Design review: a nanobody against 30S ribosomal protein S8

The target is the 30S ribosomal protein S8, and the binder is a nanobody. Residues are numbered sequentially along each chain as shown.

Target sequence: MRHDILADVLSSLRNADHVGKKETITPASKLAKEILIILQKNEYIGNFELVENRKGNMFKIELFGKINKCGVIKPRFSVKADGYERFERRFLPSSGVGMLIVSTSKGILPFTEAKKLNIGGKLLAFIY

Starting binder sequence: EVQLVESGGGLVQAGGSLRLSCVASGITDRIFEMAWYRQPPGNERDWVATIAGTSTMYADSVKGRFTVSRDNAKNTLYLQMNSLEPEDTATYYCWDGDNDIWGQGTLVTVSS

A model of the two together, with the target as the first chain:
């Protein structure tokens, strides 16, 4: 059975948010934290905090019903600094709506920040 | 066209250590996600450890004993296996999570 941290985080958020839950819990990791910071800054989720339970460290994440869809992008396409618009059209509902999450040499960023920095990367996920 | 080649497997006594390597070739950019899986004789393939970006995760059965790492410049994934037990006997597979590509595996046998 495959384990995919990013897919697990996004699936937990999407499933709980769609059924109207006010919070969800996911295993804590450095990657999960990086993703959650981006989602919080872009107002897809509320606050999140590290909590400890019998199964180890977890993030408890506040939800507001702001997630229409999200998912991982597989295969993880490489994208050049000037190539983001093609993938925006493919994965997002319209120009300016939602975001792509990209792994770059400067870290994991929303694609709009990667464009401002004029850098490419690997597409990880979409959300809107 | 991505190819993964595992190495470092062999026969080791319980309590011993091995270091597995997986070299990825046929790529032009860094792989974001790589993992180790293992298939014990007569059993299903089980997840062992993942490295994604800078984050590492481990199956509960190997925490504290195994360490996954990589050299991004060489696209090489490593698995340091310490305190080996007979139940660690398996064929160990490298997985490229970006492209869903598997290596052919390297056999680890731990004798009691």
């Amino acid at each position: 059975m495959r384990h995919d941290i990013l897919a697990d985080v996004l699936s937990s958020l999407r499933n709980a948010d769609h059924v109207g839950k006010k919070e969800t819990i996911t295993p804590a990791s450095k990657l999960a934290k990086e993703i959650l910071i981006i989602l919080q800054k872009n107002e897809y989720i509320g606050n999140f905090e590290l909590v400890e339970n019998r199964k180890g460290n977890m993030f408890k994440i506040e939800l507001f019903g702001k997630i229409n869809k999200c998912g991982v992008i597989k295969p993880r396409f490489s994208v050049k600094a000037d190539g983001y618009e093609r993938f925006e059209r493919r994965f997002l509902p319209s120009s300016g709506v939602g975001m792509l999450i990209v792994s770059t040499s400067k870290g994991i960023l929303p694609f709009t920040e990667a464009k401002k920095l004029n850098i490419g990367g690997k597409l990880l996920a979409f959300i809107y | 066209e991505v190819q993964l080649v595992e190495s470092g497997g062999g026969l080791v006594q319980a309590g011993g250590s091995l270091r597995l390597s997986c070299v990825a070739s046929g790529i032009t950019d860094r792989i974001f996600e790589m993992a180790w899986y293992r298939q014990p004789p007569g059993n299903e393939r089980d997840w062992v450890a993942t490295i994604a970006g800078t984050s590492t995760m481990y199956a509960d059965s190997v925490k504290g004993r195994f360490t996954v790492s990589r050299d991004n410049a060489k696209n090489t994934l490593y698995l340091q296996m310490n305190s080996l037990e007979p139940e660690d006997t398996a064929t160990y597979y490298c997985w490229d999570g970006d492209n869903d590509i598997w290596g052919q595996g390297t056999l680890v046998t731990v004798s009691s």

Every structure and outcome below was computed, by modelling each interface and scoring the model; nothing was measured, and whether any of these designs really binds is unknown.

1. The first candidate changed glycine 97 to glutamate in CDR3 of the binder. In the reference, here the starting design, the backbone of Gly97 hydrogen-bonded to Lys74 and Arg76 of the target. Computed binding went down sharply, so the reference stayed as it was. The model no longer placed residue 97 reliably. Glutamate's charge should suit two basic residues, so the likelier problem is bulk where glycine had none.

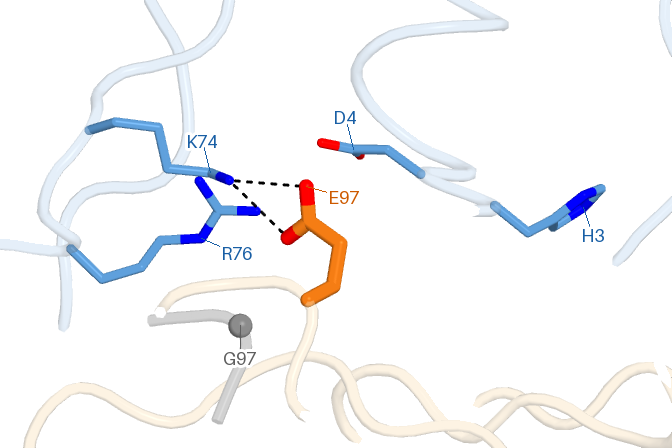
Glycine 97 to glutamate, with the old side chain in gray, the new one in orange and target residues His3, Asp4, Lys74 and Arg76 in blue. Here and below, any dashes link polar atoms that lie close in one sampled model; the description keeps to bonds found in a majority of the models.

2. Three substitutions came together: aspartate 29 to glutamate and phenylalanine 32 to tyrosine in CDR1, and serine 55 to tyrosine in CDR2. Asp29 had hydrogen-bonded to the target's Ser78. Phe32 had sat against target residues Leu31, Arg76, Ser103, Ile108 and Leu124, while Ser55 touched Lys30 and Leu31 and hydrogen-bonded to the backbone of Leu31. The candidate scored far below the reference, which was kept. None of the three new side chains had a dependable position, and the trial cannot say which one did the harm.

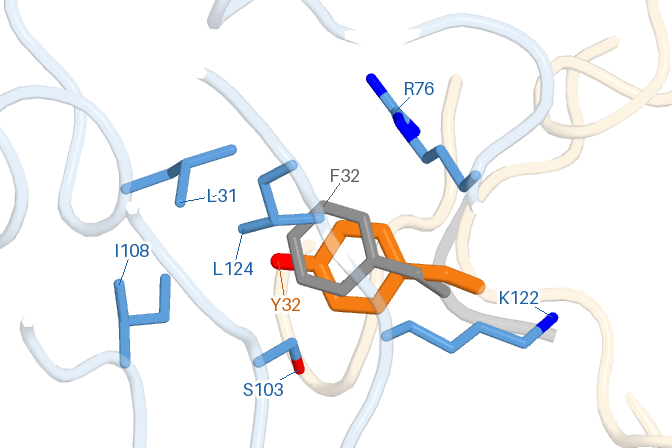
Phenylalanine 32 to tyrosine, beside target residues Leu31, Arg76, Ser103, Ile108, Lys122 and Leu124.

3. Next came a single substitution in CDR1, glutamate 33 to glutamine. Glu33 had formed a salt bridge with the target's Arg76 and lain against it, although the target's Asp4, of like charge, was also close. Predicted affinity fell a long way, and the reference did not change. No trustworthy contacts could be read for Gln33. Glutamine is close to glutamate in size but carries no charge, so the lost salt bridge is the probable reason.

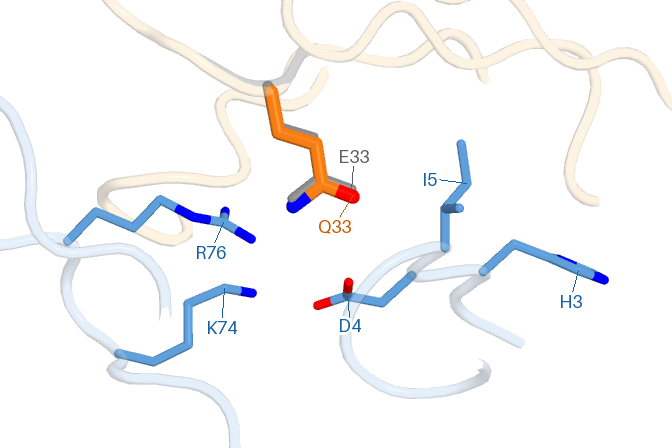
Glutamate 33 to glutamine, laid onto the earlier design's pose, near target residues His3, Asp4, Ile5, Lys74 and Arg76.

4. This candidate paired isoleucine 31 to leucine in CDR1 with glycine 97 to tryptophan in CDR3. Ile31 had only grazed the target's Lys122; the backbone of Gly97 had hydrogen-bonded to Lys74 and Arg76. The pair was predicted to bind much more weakly, and the reference was retained. Neither new residue was placed with confidence. The largest side chain at position 97 may have crowded the site, as a smaller one seemed to do before, but the leucine was not tested separately.

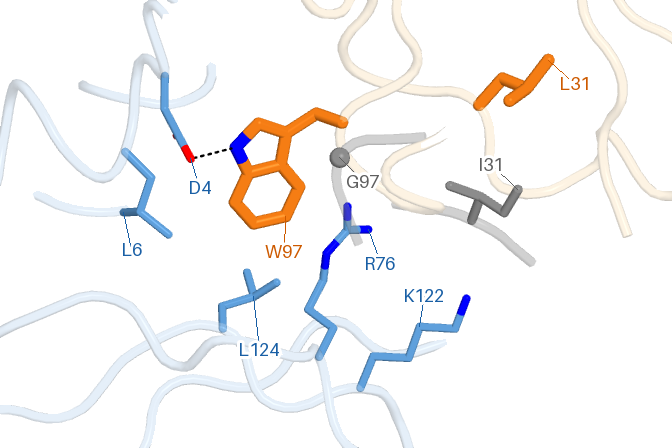
Glycine 97 to tryptophan and isoleucine 31 to leucine, with target residues Asp4, Leu6, Arg76, Lys122 and Leu124.

5. Phenylalanine 32 to leucine in CDR1 was combined with aspartate 98 to arginine in CDR3. Phe32 had covered the target's Leu31, Arg76, Ser103, Ile108 and Leu124. Asp98 had bridged Arg76 and Lys122 by charge, and its backbone had hydrogen-bonded to that of Arg76. Computed binding dropped steeply, leaving the reference in place. The new interface could not be modelled reliably. Arginine brings a positive charge towards two positive target residues, a plausible source of repulsion, though the leucine may share the blame.

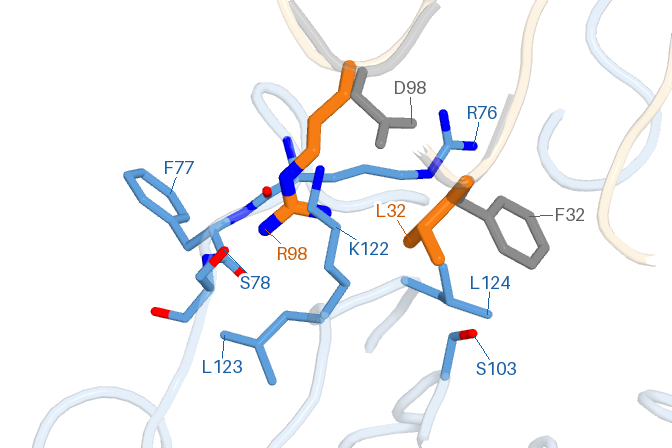
Phenylalanine 32 to leucine and aspartate 98 to arginine, laid onto the earlier design's pose, near target residues Arg76, Phe77, Ser78, Ser103, Lys122, Leu123 and Leu124.

6. Another set of three followed: phenylalanine 32 to tyrosine and glutamate 33 to aspartate in CDR1, with threonine 54 to glutamate in CDR2. Phe32 had filled the largely nonpolar patch around the target's Leu31, Ile108 and Leu124, Glu33 had paired with Arg76, and Thr54 had hydrogen-bonded to Lys30. The candidate ranked far below the reference, which carried on. All three positions lost a confident placement. Aspartate keeps the charge of glutamate but is shorter, so reach may matter at position 33; the combination leaves that unproven.

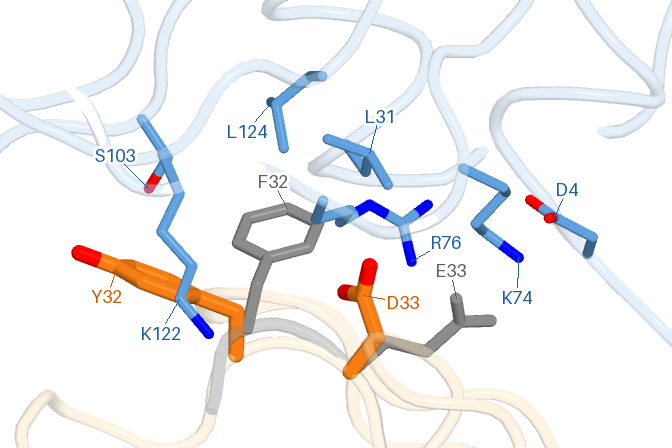
Phenylalanine 32 to tyrosine and glutamate 33 to aspartate, laid onto the earlier design's pose, by target residues Asp4, Leu31, Lys74, Arg76, Ser103, Lys122 and Leu124.

7. Aspartate 98 to threonine was tried alone in CDR3. Asp98 had held salt bridges to the target's Arg76 and Lys122, rested against Arg76, and hydrogen-bonded backbone to backbone with it. Predicted affinity fell heavily, and the reference stood. The model gave no firm contacts for Thr98. Threonine is polar but uncharged, so it cannot replace either salt bridge, which probably accounts for the loss.

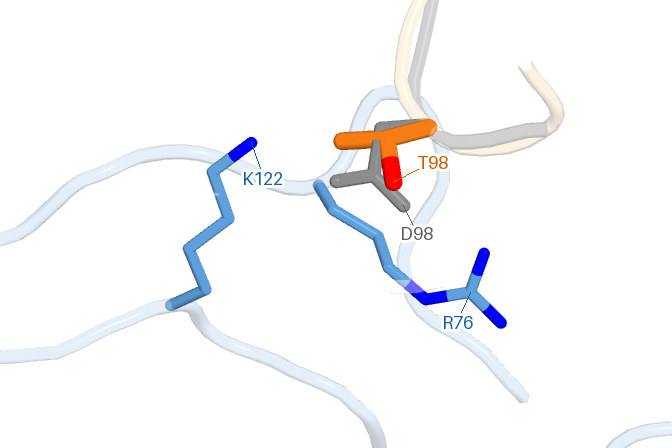
Aspartate 98 to threonine, laid onto the earlier design's pose, with target residues Arg76 and Lys122.

8. In CDR1, aspartate 29 to alanine removed the side chain that had hydrogen-bonded to the target's Ser78. This candidate was predicted to bind far more weakly, so the reference was unchanged. Ala29 had no reliable position in the model. Its small methyl group cannot make the hydrogen bond and offers little surface in exchange, a likely but perhaps partial explanation for so large a drop.

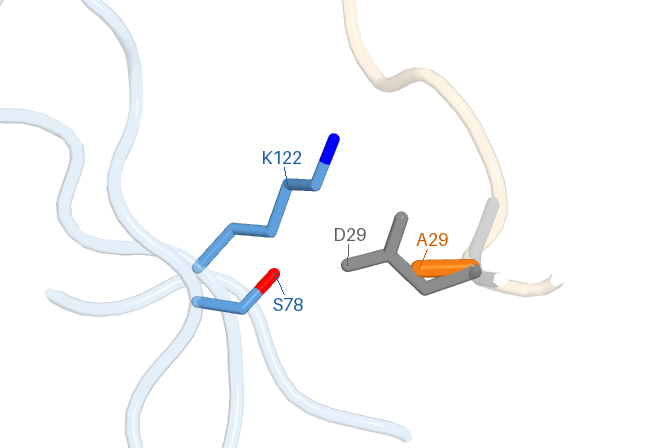
Aspartate 29 to alanine, laid onto the earlier design's pose, near target residues Ser78 and Lys122.

9. Here arginine 30 to glycine and phenylalanine 32 to glutamine in CDR1 joined methionine 57 to phenylalanine in CDR2. The backbone of Arg30 had hydrogen-bonded to the target's Lys122, Phe32 had covered the patch around Leu31 and Leu124, and Met57 had touched Ile5. Computed binding again went down by a large margin, and the reference was kept. The changed residues were not placed dependably. Polar glutamine is a poor match for the nonpolar patch, but the other two substitutions could also have contributed.

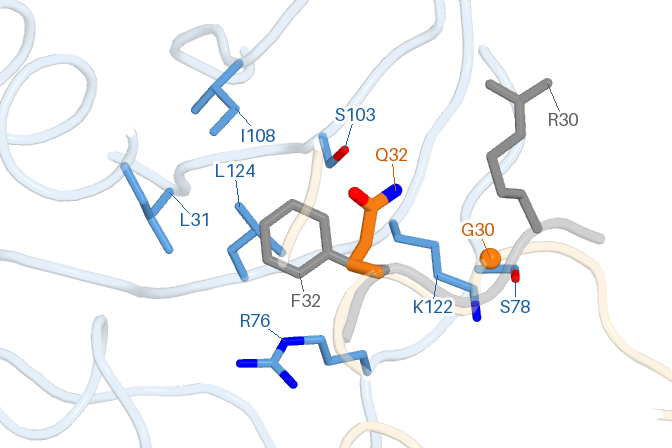
Phenylalanine 32 to glutamine and arginine 30 to glycine, laid onto the earlier design's pose, by target residues Leu31, Arg76, Ser78, Ser103, Ile108, Lys122 and Leu124.

10. Arginine 30 to proline was a lone substitution in CDR1. Arg30 had met the target through its backbone, which hydrogen-bonded to Lys122. Computed binding went up, and this candidate became the new reference. Pro30 kept the same backbone hydrogen bond, so the contacts do not explain the gain. Proline restricts the backbone, and a stiffer loop is one possible reason.

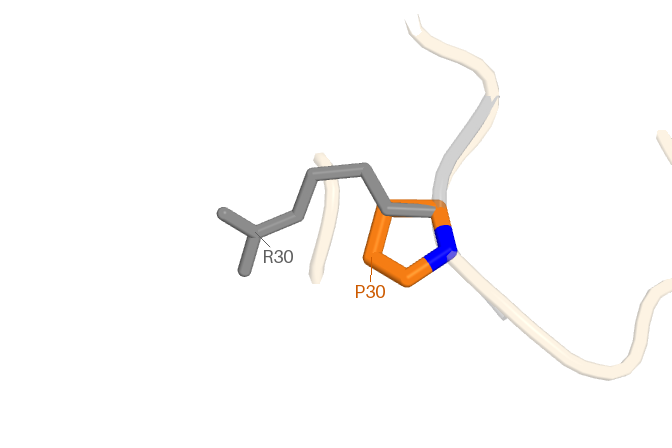
Arginine 30 to proline, with no target residue close enough to be drawn.

11. With Pro30 in place, phenylalanine 32 to leucine was tested by itself. Phe32 still lay against the target's Leu31, Arg76, Ser103, Ile108 and Leu124. The candidate scored far below the reference, which did not move. Leu32 could not be positioned with confidence. Leucine is nonpolar too, so greasiness alone appears insufficient; the missing aromatic ring is the likely cost.

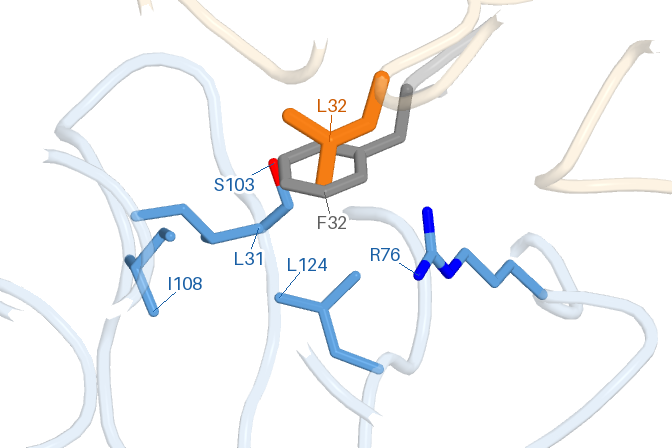
Phenylalanine 32 to leucine, among target residues Leu31, Arg76, Ser103, Ile108 and Leu124.

12. Methionine 57 to glutamine in CDR2 was joined by asparagine 99 to aspartate in CDR3. Met57 had rested on the target's Ile5, and Asn99 had made only marginal contact with Pro75. Predicted affinity went down markedly, and the reference remained. Neither replacement had a reliable pose. Swapping a nonpolar side chain for a polar one beside Ile5 might have hurt, but the pairing hides each substitution's share.

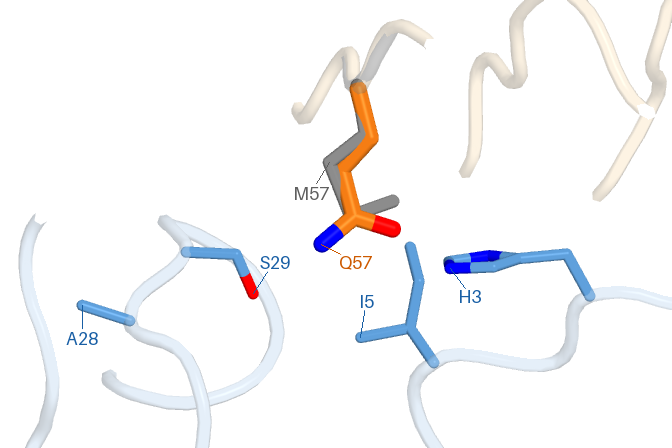
Methionine 57 to glutamine, laid onto the earlier design's pose, near target residues His3, Ile5, Ala28 and Ser29.

13. Phenylalanine 32 to leucine and glutamate 33 to alanine in CDR1 were combined with aspartate 98 to isoleucine in CDR3. Phe32 had covered the patch that includes the target's Leu31 and Leu124; Glu33 had bridged Arg76, and Asp98 had bridged both Arg76 and Lys122. The result was much weaker predicted binding, with the reference kept. No new contacts could be trusted. The set removed two negative charges facing basic target residues, a probable contributor alongside the lost aromatic ring.

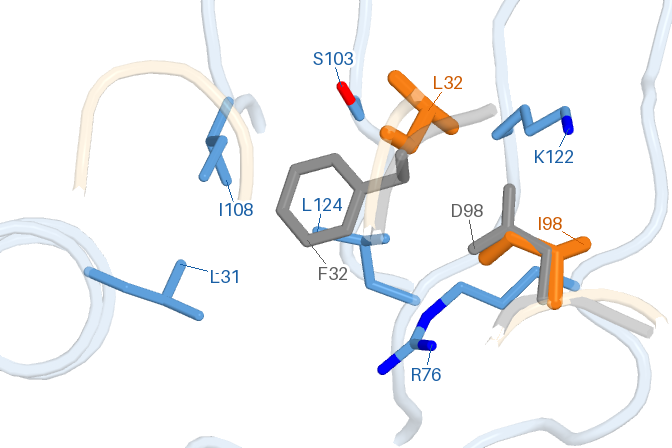
Phenylalanine 32 to leucine and aspartate 98 to isoleucine, laid onto the earlier design's pose, by target residues Leu31, Arg76, Ser103, Ile108, Lys122 and Leu124.

14. Glutamate 33 to isoleucine in CDR1 came with aspartate 98 to glycine in CDR3. These were the two acidic residues salt-bridged to the target's Arg76, with Asp98 also reaching Lys122. This candidate, too, ranked far below the reference, which held. Both positions were left without a confident placement. Neither isoleucine nor glycine has a charged side chain to answer the target's basic residues, the likeliest common fault.

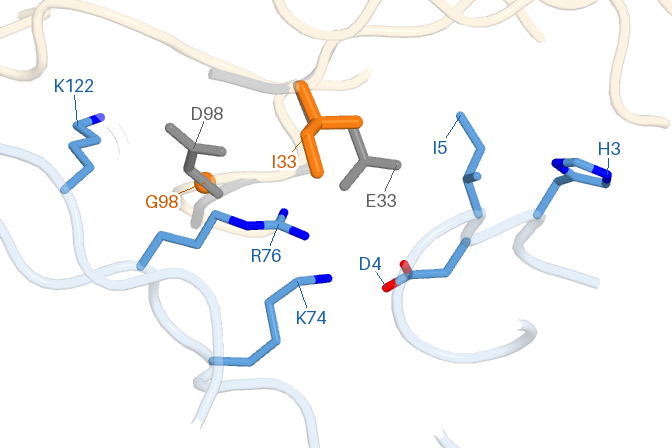
Glutamate 33 to isoleucine and aspartate 98 to glycine, laid onto the earlier design's pose, near target residues His3, Asp4, Ile5, Lys74, Arg76 and Lys122.

15. Phenylalanine 32 to valine put a smaller nonpolar side chain in CDR1, where Phe32 had spanned the target's Leu31, Arg76, Ser103, Ile108 and Leu124. Computed binding went down sharply, and the reference was not replaced. Val32 was not placed reliably. Valine has neither the size nor the aromatic ring of phenylalanine, so it probably left much of that patch uncovered.

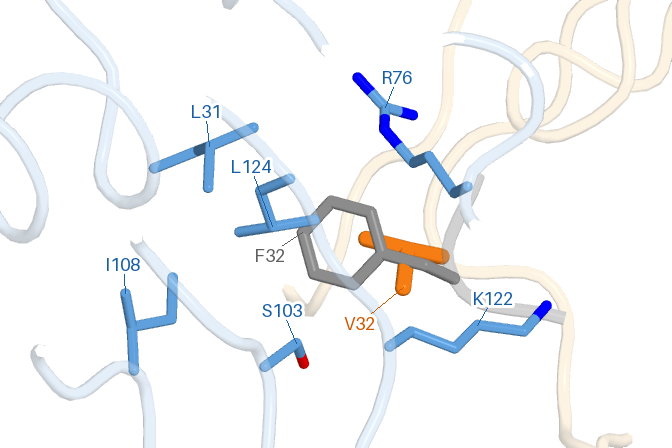
Phenylalanine 32 to valine, among target residues Leu31, Arg76, Ser103, Ile108, Lys122 and Leu124.

16. Aspartate 29 to phenylalanine in CDR1 was paired with asparagine 99 to aspartate in CDR3. Asp29 had hydrogen-bonded to the target's Ser78, and Asn99 had just reached Pro75. The pair was predicted to bind more tightly and became the new reference. Phe29 now lay against Ser78, Val79, Gly120, Gly121 and Lys122, while Asp99 came only marginally near Arg76 and Lys122. Binder Trp47 gained contact with the target's Met1, but hydrogen bonds from Pro30, Tyr37 and Thr54 disappeared. The broad surface of phenylalanine may have outweighed those losses, though the trial does not separate the two substitutions.

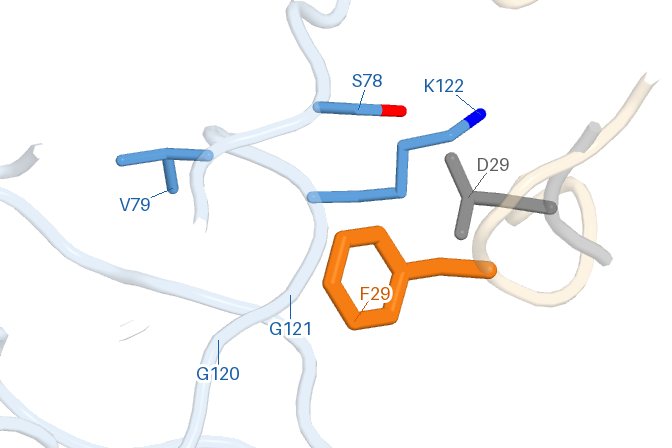
Aspartate 29 to phenylalanine, with target residues Ser78, Val79, Gly120, Gly121 and Lys122.

17. Two CDR1 substitutions followed: proline 30 to leucine and glutamate 33 to lysine. Pro30 now made only slight contact with the target's Lys122, and Glu33 was salt-bridged to Arg76. Predicted affinity fell far below that of the reference, which was retained. Neither new side chain settled into a credible position. Lysine reverses the charge opposite Arg76, so repulsion is a reasonable inference, with leucine's part unknown.

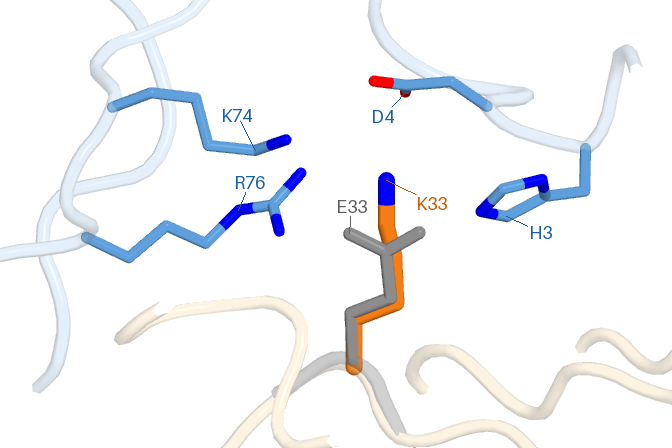
Glutamate 33 to lysine, laid onto the earlier design's pose, near target residues His3, Asp4, Lys74 and Arg76.

18. This candidate combined isoleucine 31 to tryptophan in CDR1 with serine 55 to alanine and methionine 57 to glutamine in CDR2. Ile31 had brushed the target's Lys122, Ser55 had hydrogen-bonded to the backbone of Leu31, and Met57 had touched His3 and Ile5. It scored above the reference and replaced it. Trp31 still only brushed Lys122, and Ala55 rested on Leu31. Gln57 lay against His3 and hydrogen-bonded to its backbone, while binder Thr54 took up a hydrogen bond to the backbone of Leu31. Phe29 lost its contact with Lys122, and Phe32 its contact with Ile108. The new polar contacts may have helped, but no single substitution can be credited.

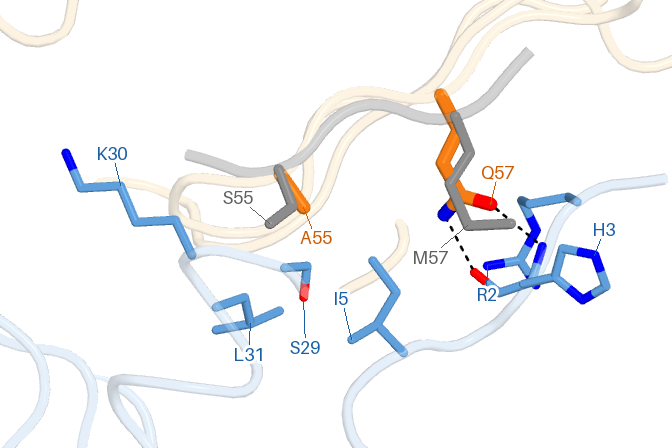
Methionine 57 to glutamine and serine 55 to alanine, with target residues Arg2, His3, Ile5, Ser29, Lys30 and Leu31.

19. Finally, threonine 54 to valine was tried in CDR2. Thr54 had lain against the target's Lys30 and hydrogen-bonded to the backbone of Leu31. The candidate was predicted to bind more weakly, a clear but less drastic fall than most, and the reference stayed. Val54 kept the contact with Lys30 but lost the hydrogen bond, and neighbouring Ala55 no longer touched Leu31. Valine is similar in size to threonine but has no hydroxyl, which plausibly explains the drop.

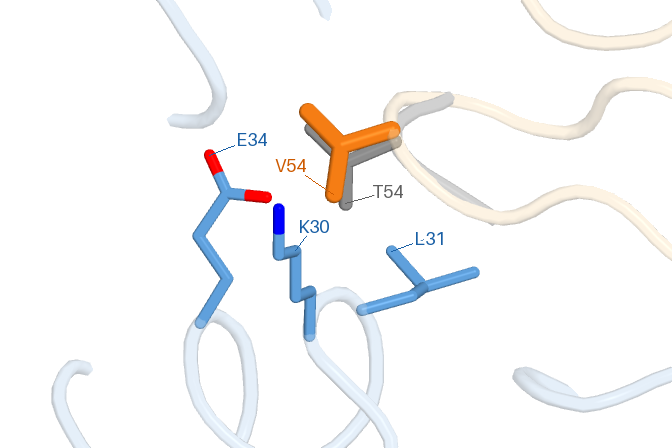
Threonine 54 to valine, near target residues Lys30, Leu31 and Glu34.

The overall best was therefore the candidate from paragraph 18, which scored far above the starting design and had a confidently modelled interface.

Final binder sequence: EVQLVESGGGLVQAGGSLRLSCVASGITFPWFEMAWYRQPPGNERDWVATIAGTATQYADSVKGRFTVSRDNAKNTLYLQMNSLEPEDTATYYCWDGDDDIWGQGTLVTVSS

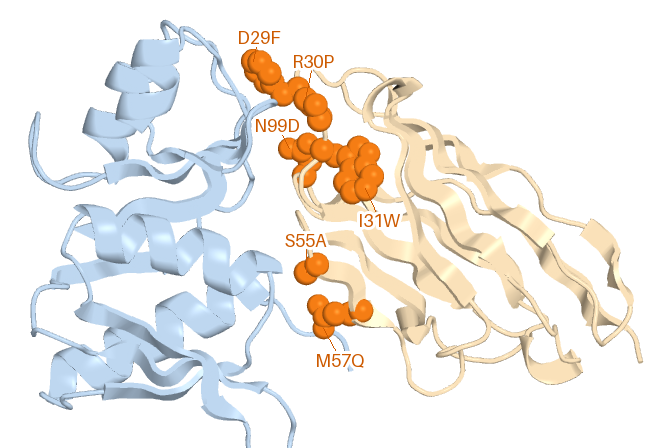
The whole final complex, with the target in pale blue, the binder in pale orange and the side chains that differ from the start as orange spheres.

What this target wants from a binder, as far as the predictions go, is negative charge facing its basic residues and an aromatic ring over its nonpolar patch. Positions 33 and 98 carry the charge. Glutamate 33 met Arg2 and Arg76 in the final model, and aspartate 98 met Arg76 and Lys122; every replacement tried at either position scored far lower, including the uncharged single substitutions. Position 32 favors phenylalanine: leucine and valine each failed alone, while tyrosine and glutamine failed only in company, so the case against them is weaker.

Position 97 favors glycine, whose backbone meets Arg76; larger side chains are best avoided. Position 54 favors threonine, which can both touch Lys30 and hydrogen-bond to Leu31. At position 29, a broad aromatic side chain looks better than a small one, although phenylalanine was tested only alongside aspartate 99. Proline 30 helped by itself, for reasons the contacts do not show.

The remaining advice is tentative. Tryptophan 31, alanine 55 and glutamine 57 were favored as a set. Glutamine 57 and aspartate 99 failed together earlier, yet each later appeared in a better candidate, so their value seems to depend on the surrounding design.